# Mutating a minibinder against an Actinomyces tetratricopeptide repeat protein

Target sequence: MLTDYLRVLGPDHPSTLKTRDNLVEGLHVADRFDEAASVYRSILEARLSSSDPDDPDVLDARDDLAWALGRAECFDEALAEYLKLIADYERVMGVDDPDTLTARNNYICTLKNSGKIVEAVALYRELLSDVERALGADDEFAQEIAQRLGEWEL

Starting binder, 90 residues: SSEFPEISDEEVEAIIEVLREFAREGKPLTEEQREFLIDVVAILKIQGRLDYVQEIMMILREIMAKDKSLLKRFYQALVEHYYKMKRAAQ

The predicted pose of the binder on its target:
Amino acid sequence: MLTDYLRVLGPDHPSTLKTRDNLVEGLHVADRFDEAASVYRSILEARLSSSDPDDPDVLDARDDLAWALGRAECFDEALAEYLKLIADYERVMGVDDPDTLTARNNYICTLKNSGKIVEAVALYRELLSDVERALGADDEFAQEIAQRLGEWEL
Amino acid sequence: SSEFPEISDEEVEAIIEVLREFAREGKPLTEEQREFLIDVVAILKIQGRLDYVQEIMMILREIMAKDKSLLKRFYQALVEHYYKMKRAAQ
């Protein structure tokens, strides 16, 4: 079903997007993250064949893939993908862009879940400072990071 | 405590109808509303009511469609909350 939509209509057609989102959400809900990653990999490949690698929709697909890989506990691959993605977000969107900051957040959460807690805490303190500077200390993202950091340091 | 309130089908359906109205009107969710929904979705998932979870998340994707970073942060917060609640229920 999704493969036919991708082949005929393309990855960004409204019918393809709705079918893709419904499939992926069902996989997320069922904790089938390795299958979700396979779907995102197919979407990424399709977008790369028709779009510039720096296109925001390509970066978004890479972000979704990295997150799904981390949820599947494929930590080495997820972390490698996030590092490449963050560098590209910084170059394309800027270091203070919410997409860049969110990718760094998810990288650090993945790093923590992989067991590298000391490294994750150090990077999270750096991210908190950057988010406070870019978005403000009262921003809900800054408060979210501060709360999570407090929980990790216990 | 680790005790979770039961959410009736009628209550879930009412939440879904409100969310559908938000999506139709292009109305954003407040921080407080997102935190409430994280609790609701995590409880429903722990209780195995996965069709409701999927329906709610599909509507939330629509509501937050123009703010991909917020959607991604929502997913991360939901996953963390779900596992905290799941551990507490053991």

The target site was largely helical and rich in acidic side chains. Binder helix 3 lay against target Asp21, Asn22, Glu25 and Val29. Helix 4 ran past target Asp60, Asp64, Trp67 and Arg71 and also reached Glu144 and Glu151, while helix 2 formed salt bridges with target Asp31 and Glu140.

All structures and binding outcomes here were computed predictions, not measurements. Each mutant was built from and compared with the parent sequence, meaning the best design up to that point.

## Arg34Tyr/Val53Tyr/Lys72His/Tyr83Gln

The predicted binding outlook for Arg34Tyr/Val53Tyr/Lys72His/Tyr83Gln was strongly negative. In the parent sequence, Arg34 paired with target Glu140, and Lys72 with target Asp60 and Asp64. Tyrosine and a mostly neutral histidine would forfeit those charge pairs, although the mutant could not be placed reliably enough to check this.

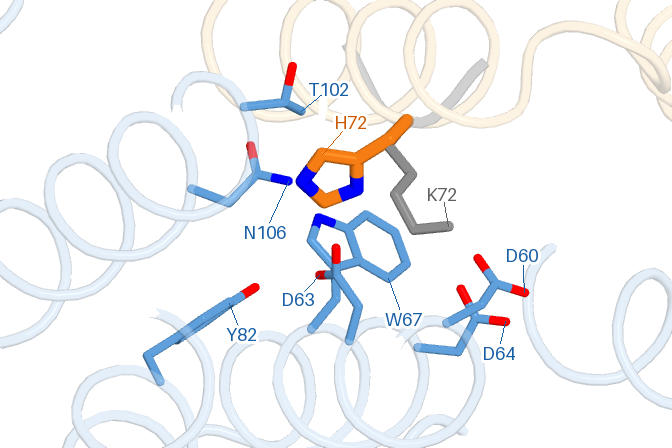
Lys72His overlaid on the parent's pose near target Asp60, Asp63 and Asp64, with the old side chain gray, the new one orange and target residues blue. These views use one predicted model apiece and draw its polar contacts as dashes; the text follows the consensus of the predictions, so the two can differ.

## Arg61Met/Lys68Arg/Ser69Ile/Lys84Tyr

Arg61Met/Lys68Arg/Ser69Ile/Lys84Tyr in the binder was predicted to weaken binding severely. Binder Arg61 had formed salt bridges with target Asp21 and Glu25, and binder Lys84 with target Glu151. No dependable complex emerged, so lost charge and crowding where binder Ser69 had met target Pro98 remained only possible causes.

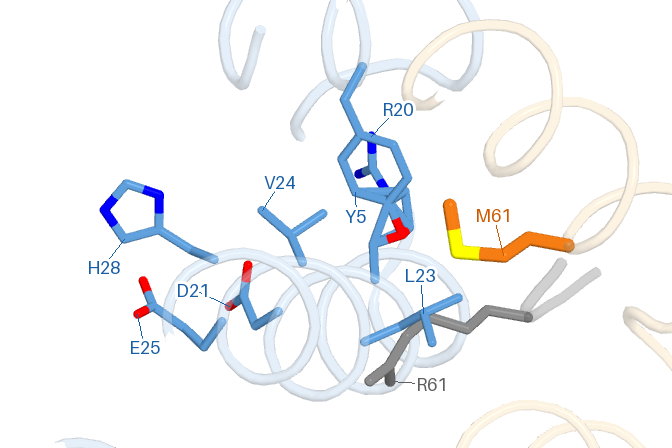
Arg61Met beside target Asp21, Val24 and Glu25.

## Val53Leu/Gln76His/Val79Ile

In the model, Val53Leu/Gln76His/Val79Ile appeared to leave the binder far worse at binding. Its His76 touched target Trp67 without the hydrogen bond that glutamine had made. The binder also shifted: Leu53 moved from target Val29 to Leu27, and Ile79 from target Trp67 and Arg71 to Leu27 and Phe33. The bulkier side chains may together have fitted the original arrangement poorly.

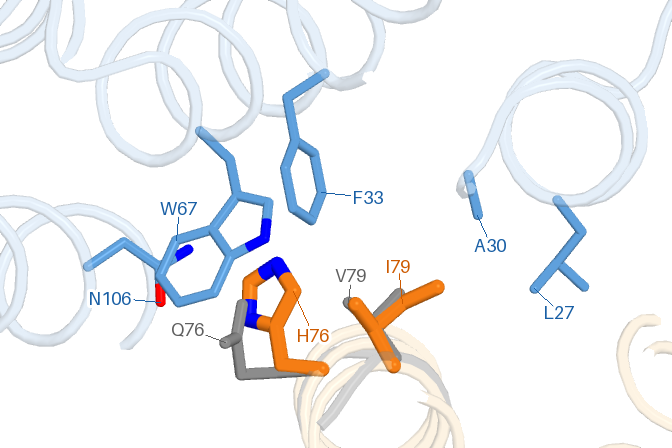
Val79Ile and Gln76His near target Leu27, Phe33 and Trp67, with the old binder overlaid on the new pose.

## Gln54Asn/Arg61Met/Lys68Arg

Gln54Asn/Arg61Met/Lys68Arg rendered the modelled binder much less sticky toward the target. Binder Gln54 had hydrogen-bonded to the backbone and side chain of target Asn22, and asparagine, a carbon shorter, apparently could not reach. Binder Met61 rested on target Glu25 but offered no charge. A new salt bridge from binder Arg68 to target Asp60 did not compensate.

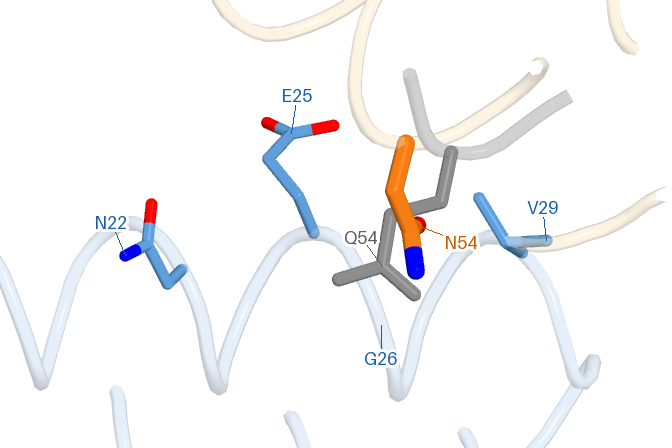
Gln54Asn beside target Asn22, Glu25, Gly26 and Val29.

## Arg34Ser/Lys45Gly/Lys68Gly/Ser69Asp

With Arg34Ser/Lys45Gly/Lys68Gly/Ser69Asp applied, binding was expected to weaken sharply. The mutations removed the binder's partners for target Glu140 and Asp31 and put an acid near target Asp99. No trustworthy placement was found, but a more negative binder would plausibly suit this acidic surface badly, and glycine tends to loosen helices.

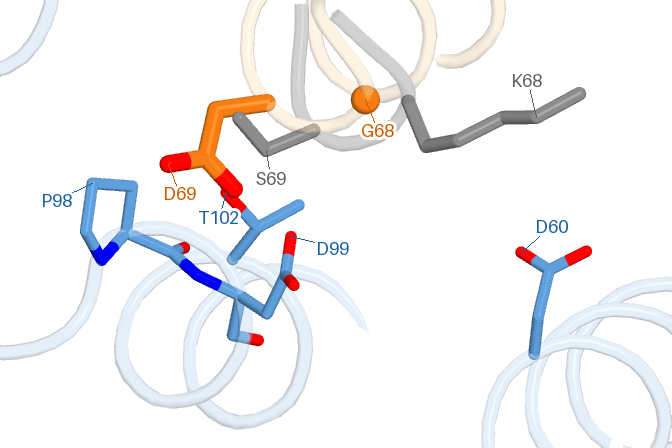
Ser69Asp and Lys68Gly overlaid on the parent's pose near target Asp60, Pro98 and Asp99.

## Glu31Arg/Arg61Ala/Tyr75Arg/Val79Ile

The predicted outlook for Glu31Arg/Arg61Ala/Tyr75Arg/Val79Ile was roughly neutral, and the parent sequence was kept. Binder Ala61 lost the salt bridges to target Asp21 and Glu25, but binder Arg75 now paired with Glu25. The binder's Arg31 removed a like-charge approach to target Glu140 and hydrogen-bonded to target Gln143, while its Ile79 kept valine's contacts. Gains may have offset losses, and Arg61 was evidently dispensable in this combination.

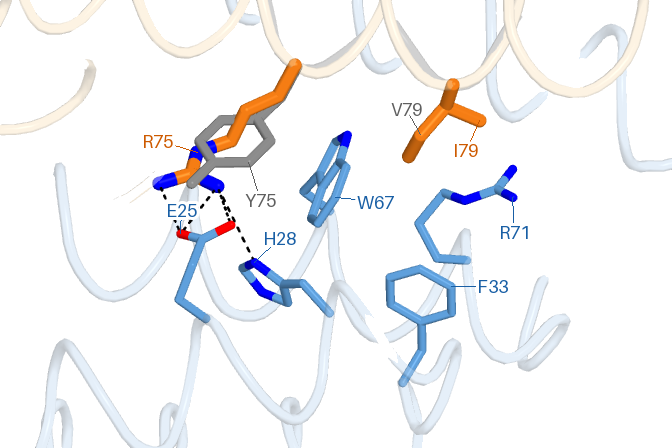
Tyr75Arg and Val79Ile among target Glu25, His28, Trp67 and Arg71.

## Val53Ala/Met58Leu/Ser69Pro/Tyr83Ile

Val53Ala/Met58Leu/Ser69Pro/Tyr83Ile greatly weakened predicted binding. Binder Met58 had nestled against target Asp21, Asn22 and Glu25, and binder Tyr83 had hydrogen-bonded to target Arg71. Branched leucine might have fitted less well, or proline might have disturbed helix 4, but the mutant's position was too uncertain to tell.

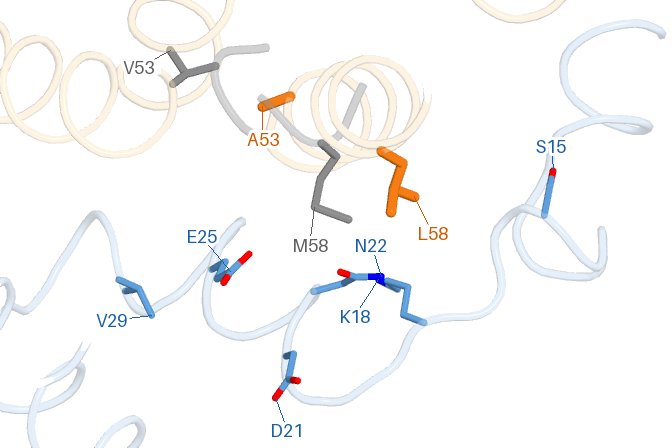
Met58Leu and Val53Ala near target Asp21, Asn22, Glu25 and Val29.

## Arg34Gln/Lys45Leu/Met57Pro

In the model, Arg34Gln/Lys45Leu/Met57Pro appeared to make a far poorer binder. It found no convincing seat on the target. Neutral side chains could not preserve the salt bridges to target Glu140 and Asp31, and proline, replacing a methionine that leaned on target Glu25, probably disrupted the backbone hydrogen bonding of helix 3.

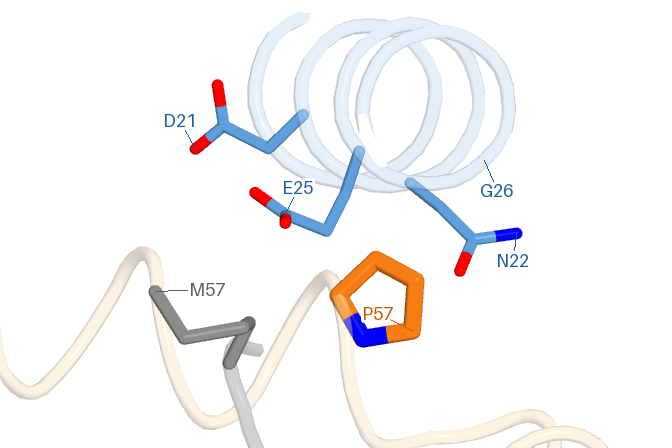
Met57Pro overlaid on the parent's pose near target Asn22, Glu25 and Gly26.

## Met57Asp/Arg61Leu/Tyr75Ile/Gln76Leu

Met57Asp/Arg61Leu/Tyr75Ile/Gln76Leu was predicted to render the binder far less sticky. Binder Met57, Arg61 and Tyr75 had all touched target Glu25, so the mutations took away that glutamate's polar partners and put a like charge nearby. Binder Leu76 also could not hydrogen-bond to target Trp67. Without a reliable complex, these explanations remained inferences.

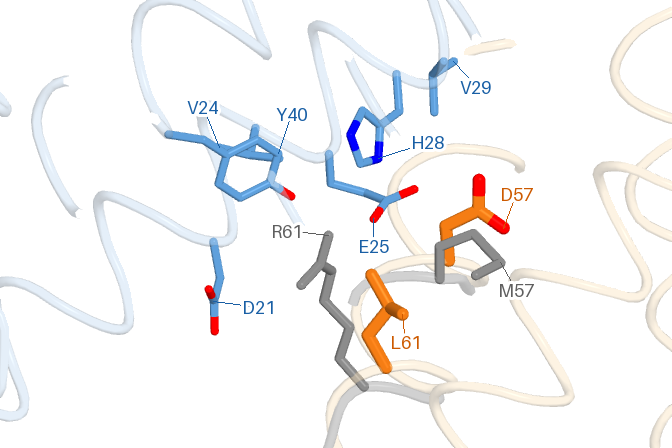
Arg61Leu and Met57Asp overlaid on the parent's pose near target Asp21, Glu25 and Val29.

## Arg34Asn/Ser69Tyr/Arg73Leu/Glu80Asp

When Arg34Asn/Ser69Tyr/Arg73Leu/Glu80Asp was applied, computed binding fell steeply. Binder Arg34, Arg73 and Glu80 had paired with target Glu140, Glu144 and Arg148, respectively. Neutralizing or shortening them may have released this end of the site, though the mutant's geometry was unresolved.

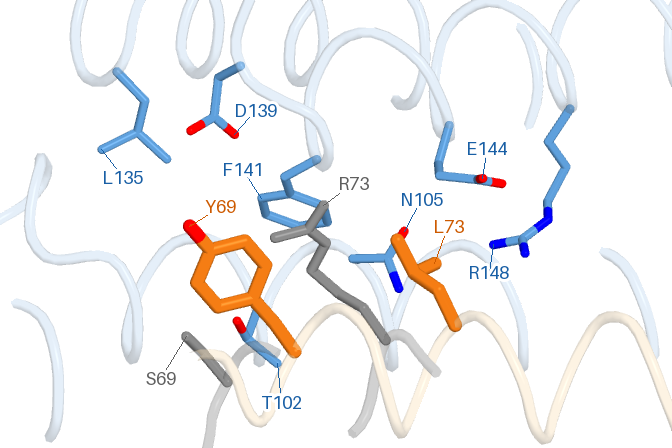
Arg73Leu and Ser69Tyr near target Thr102, Phe141 and Glu144.

## Gln76Ser/Tyr83Trp/Lys84Arg

The computed outlook for Gln76Ser/Tyr83Trp/Lys84Arg was strongly negative. Binder Ser76 hydrogen-bonded to target Asn106 instead of reaching Trp67 and Cys109, and binder Trp83 only grazed target Arg71. Binder Arg84 kept the salt bridge to target Glu151, which made the other two mutations likelier causes.

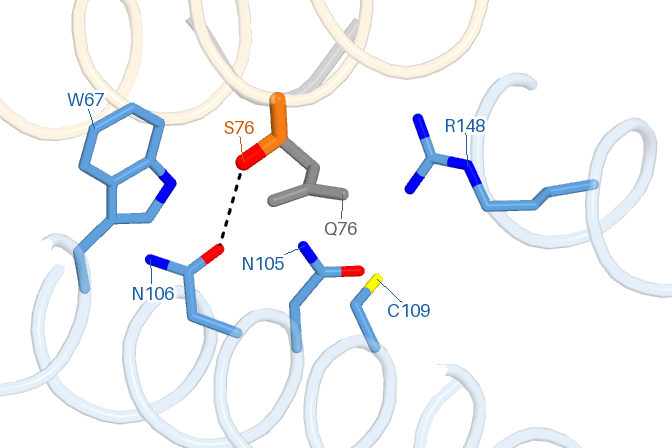
Gln76Ser among target Trp67, Asn106 and Cys109.

## Lys72Arg/Tyr75Arg/Val79Ala

Lys72Arg/Tyr75Arg/Val79Ala strengthened predicted binding, and this mutant became the parent sequence. Binder Arg72 kept the salt bridges to target Asp60 and Asp64, added one to Asp63 and hydrogen-bonded to the Asp60 backbone. Binder residue 75 left target Glu25 to pair with Asp64 while staying against Trp67, and binder Ala79 touched only target Arg71.

Arginine's broad guanidinium group can engage several acceptors at once, which probably suited this aspartate cluster, although no mutation was tested alone. The gain came despite binder Arg61 losing its bridge to target Asp21.

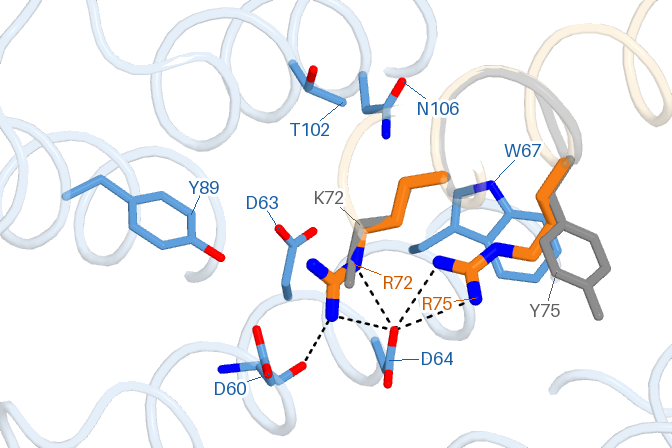
Lys72Arg and Tyr75Arg beside target Asp60, Asp63, Asp64 and Trp67.

## Glu31Asp/Gln54Lys/Arg61Lys

In the model, Glu31Asp/Gln54Lys/Arg61Lys appeared far worse at binding than the new parent sequence. The binder shifted, and none of the mutated residues held a lasting contact. Hydrogen bonds to target Asn22 and a salt bridge to target Glu25 disappeared. Unlike glutamine, lysine's side chain cannot accept hydrogen bonds, which may have mattered at binder position 54.

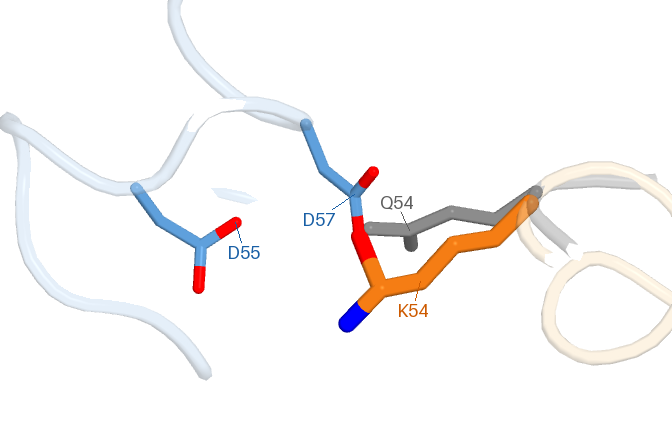
Gln54Lys with target Asp55 and Asp57, the old binder overlaid on the new pose.

## Lys45Met/Leu50Trp/Gln76Gly

Lys45Met/Leu50Trp/Gln76Gly left the binder much less sticky in the prediction. Binder Trp50 spread across target Val29, Ala30 and Asp31, but binder Met45 lost the salt bridge to Asp31 and binder Gly76 scarcely reached target Trp67. The unmutated binder Gln54 also lost its hydrogen bonds to target Asn22. Extra packing apparently could not replace these polar contacts.

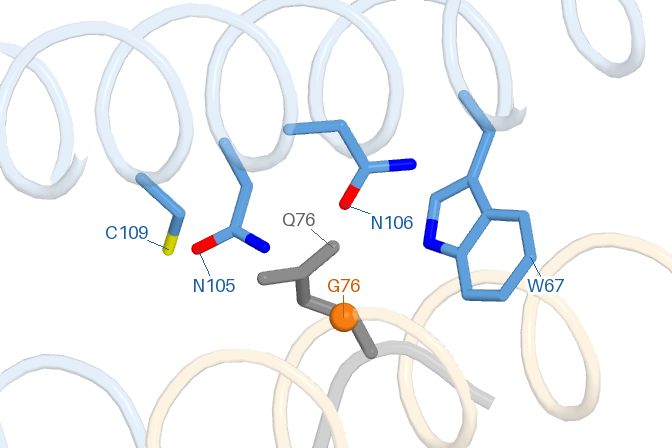
Gln76Gly near target Trp67, Asn106 and Cys109.

## Glu31Tyr/Val53Ala/Ala77Ser/Tyr83Asp

With Glu31Tyr/Val53Ala/Ala77Ser/Tyr83Asp applied, binding was expected to strengthen, and all four mutations joined the parent sequence. Binder Tyr31 lay against target Glu140 without glutamate's repulsion, and binder Ala53 still touched target Val29. Binder Ser77 hydrogen-bonded to target Glu144 and Arg148, which alanine had merely brushed. Binder Tyr83 had no stable contact in the preceding parent, whereas Asp83 paired with target Arg71.

Better charge matching and new hydrogen bonds plausibly shared the credit, outweighing the lost salt bridge between binder Glu80 and target Arg148.

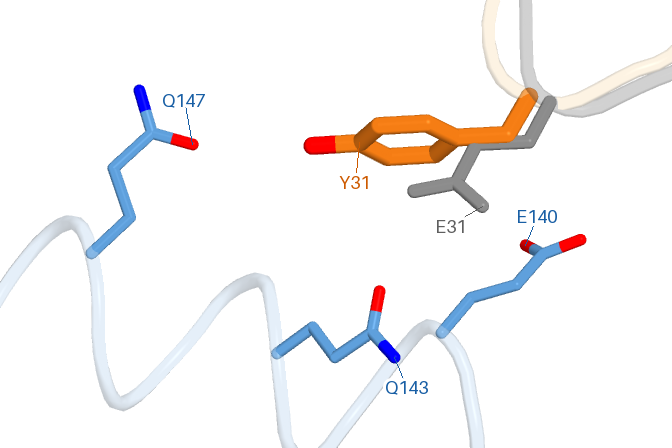
Glu31Tyr beside target Glu140, Gln143 and Gln147.

## Met57Lys/Lys68Arg/Arg72Val

The predicted outlook for Met57Lys/Lys68Arg/Arg72Val was strongly negative, so the parent sequence stood. Short, nonpolar valine could not reproduce binder Arg72's network with target Asp60, Asp63 and Asp64. That was a likely cause, but the complex was uncertain, and binder Met57 and Lys68 had also contacted target Glu25 and Asp60, respectively.

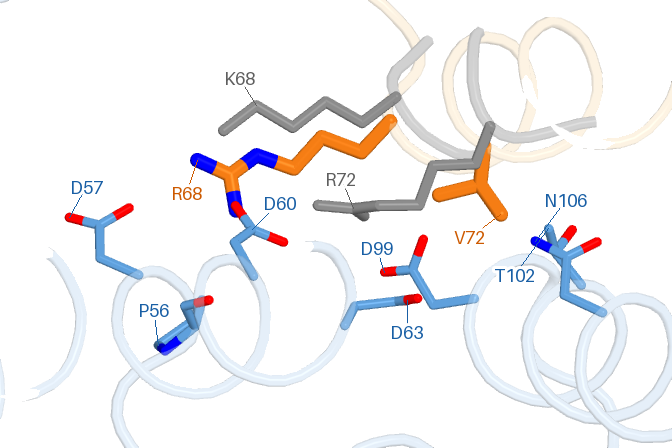
Arg72Val and Lys68Arg overlaid on the parent's pose near target Asp57, Asp60 and Asp63.

## The resulting design

The best predicted binder combined Lys72Arg/Tyr75Arg/Val79Ala with Glu31Tyr/Val53Ala/Ala77Ser/Tyr83Asp. It ranked above the starting design, and its interface was modelled with confidence.

Final sequence: SSEFPEISDEEVEAIIEVLREFAREGKPLTYEQREFLIDVVAILKIQGRLDYAQEIMMILREIMAKDKSLLRRFRQSLAEHYDKMKRAAQ

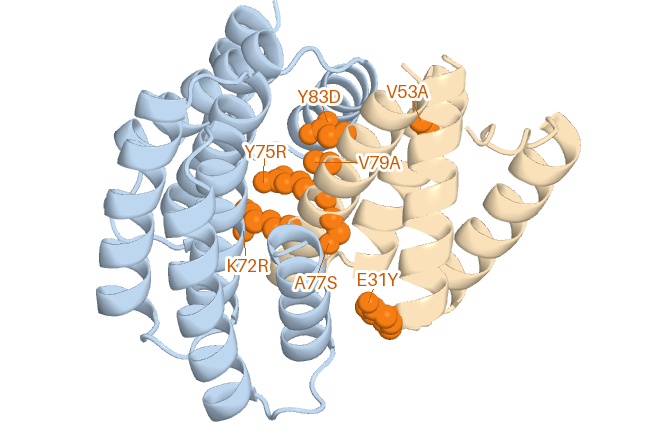
The whole final complex, with the target pale blue, the binder pale orange and side chains that differ from the start as orange spheres.

## What this target wanted from a binder

The predictions favored positive side chains facing the target's acids: arginine at binder positions 72 and 75 for the cluster around target Asp64, with binder Arg34, Lys45, Arg73 and Lys84 meeting target Glu140, Asp31, Glu144 and Glu151. Charge matching was local, however. The best design placed an acid at binder position 83 opposite target Arg71, a neutral residue at binder position 31 and a small hydroxyl at 77.

They also favored keeping binder Gln54 and Gln76, whose long amides reached target Asn22 and Trp67. Every mutant that replaced either was predicted to bind far worse. Binder Leu50, Met57 and Met58 supplied packing around target Glu25 and Val29, while alanine sufficed at binder positions 53 and 79.

Because mutations always came in groups, these preferences remained inferences. On that basis, the predictions argued against stripping salt bridges without replacement, putting proline or glycine into the contacting helices, exchanging binder Ser69 for larger residues, and adding acids beside the target's own.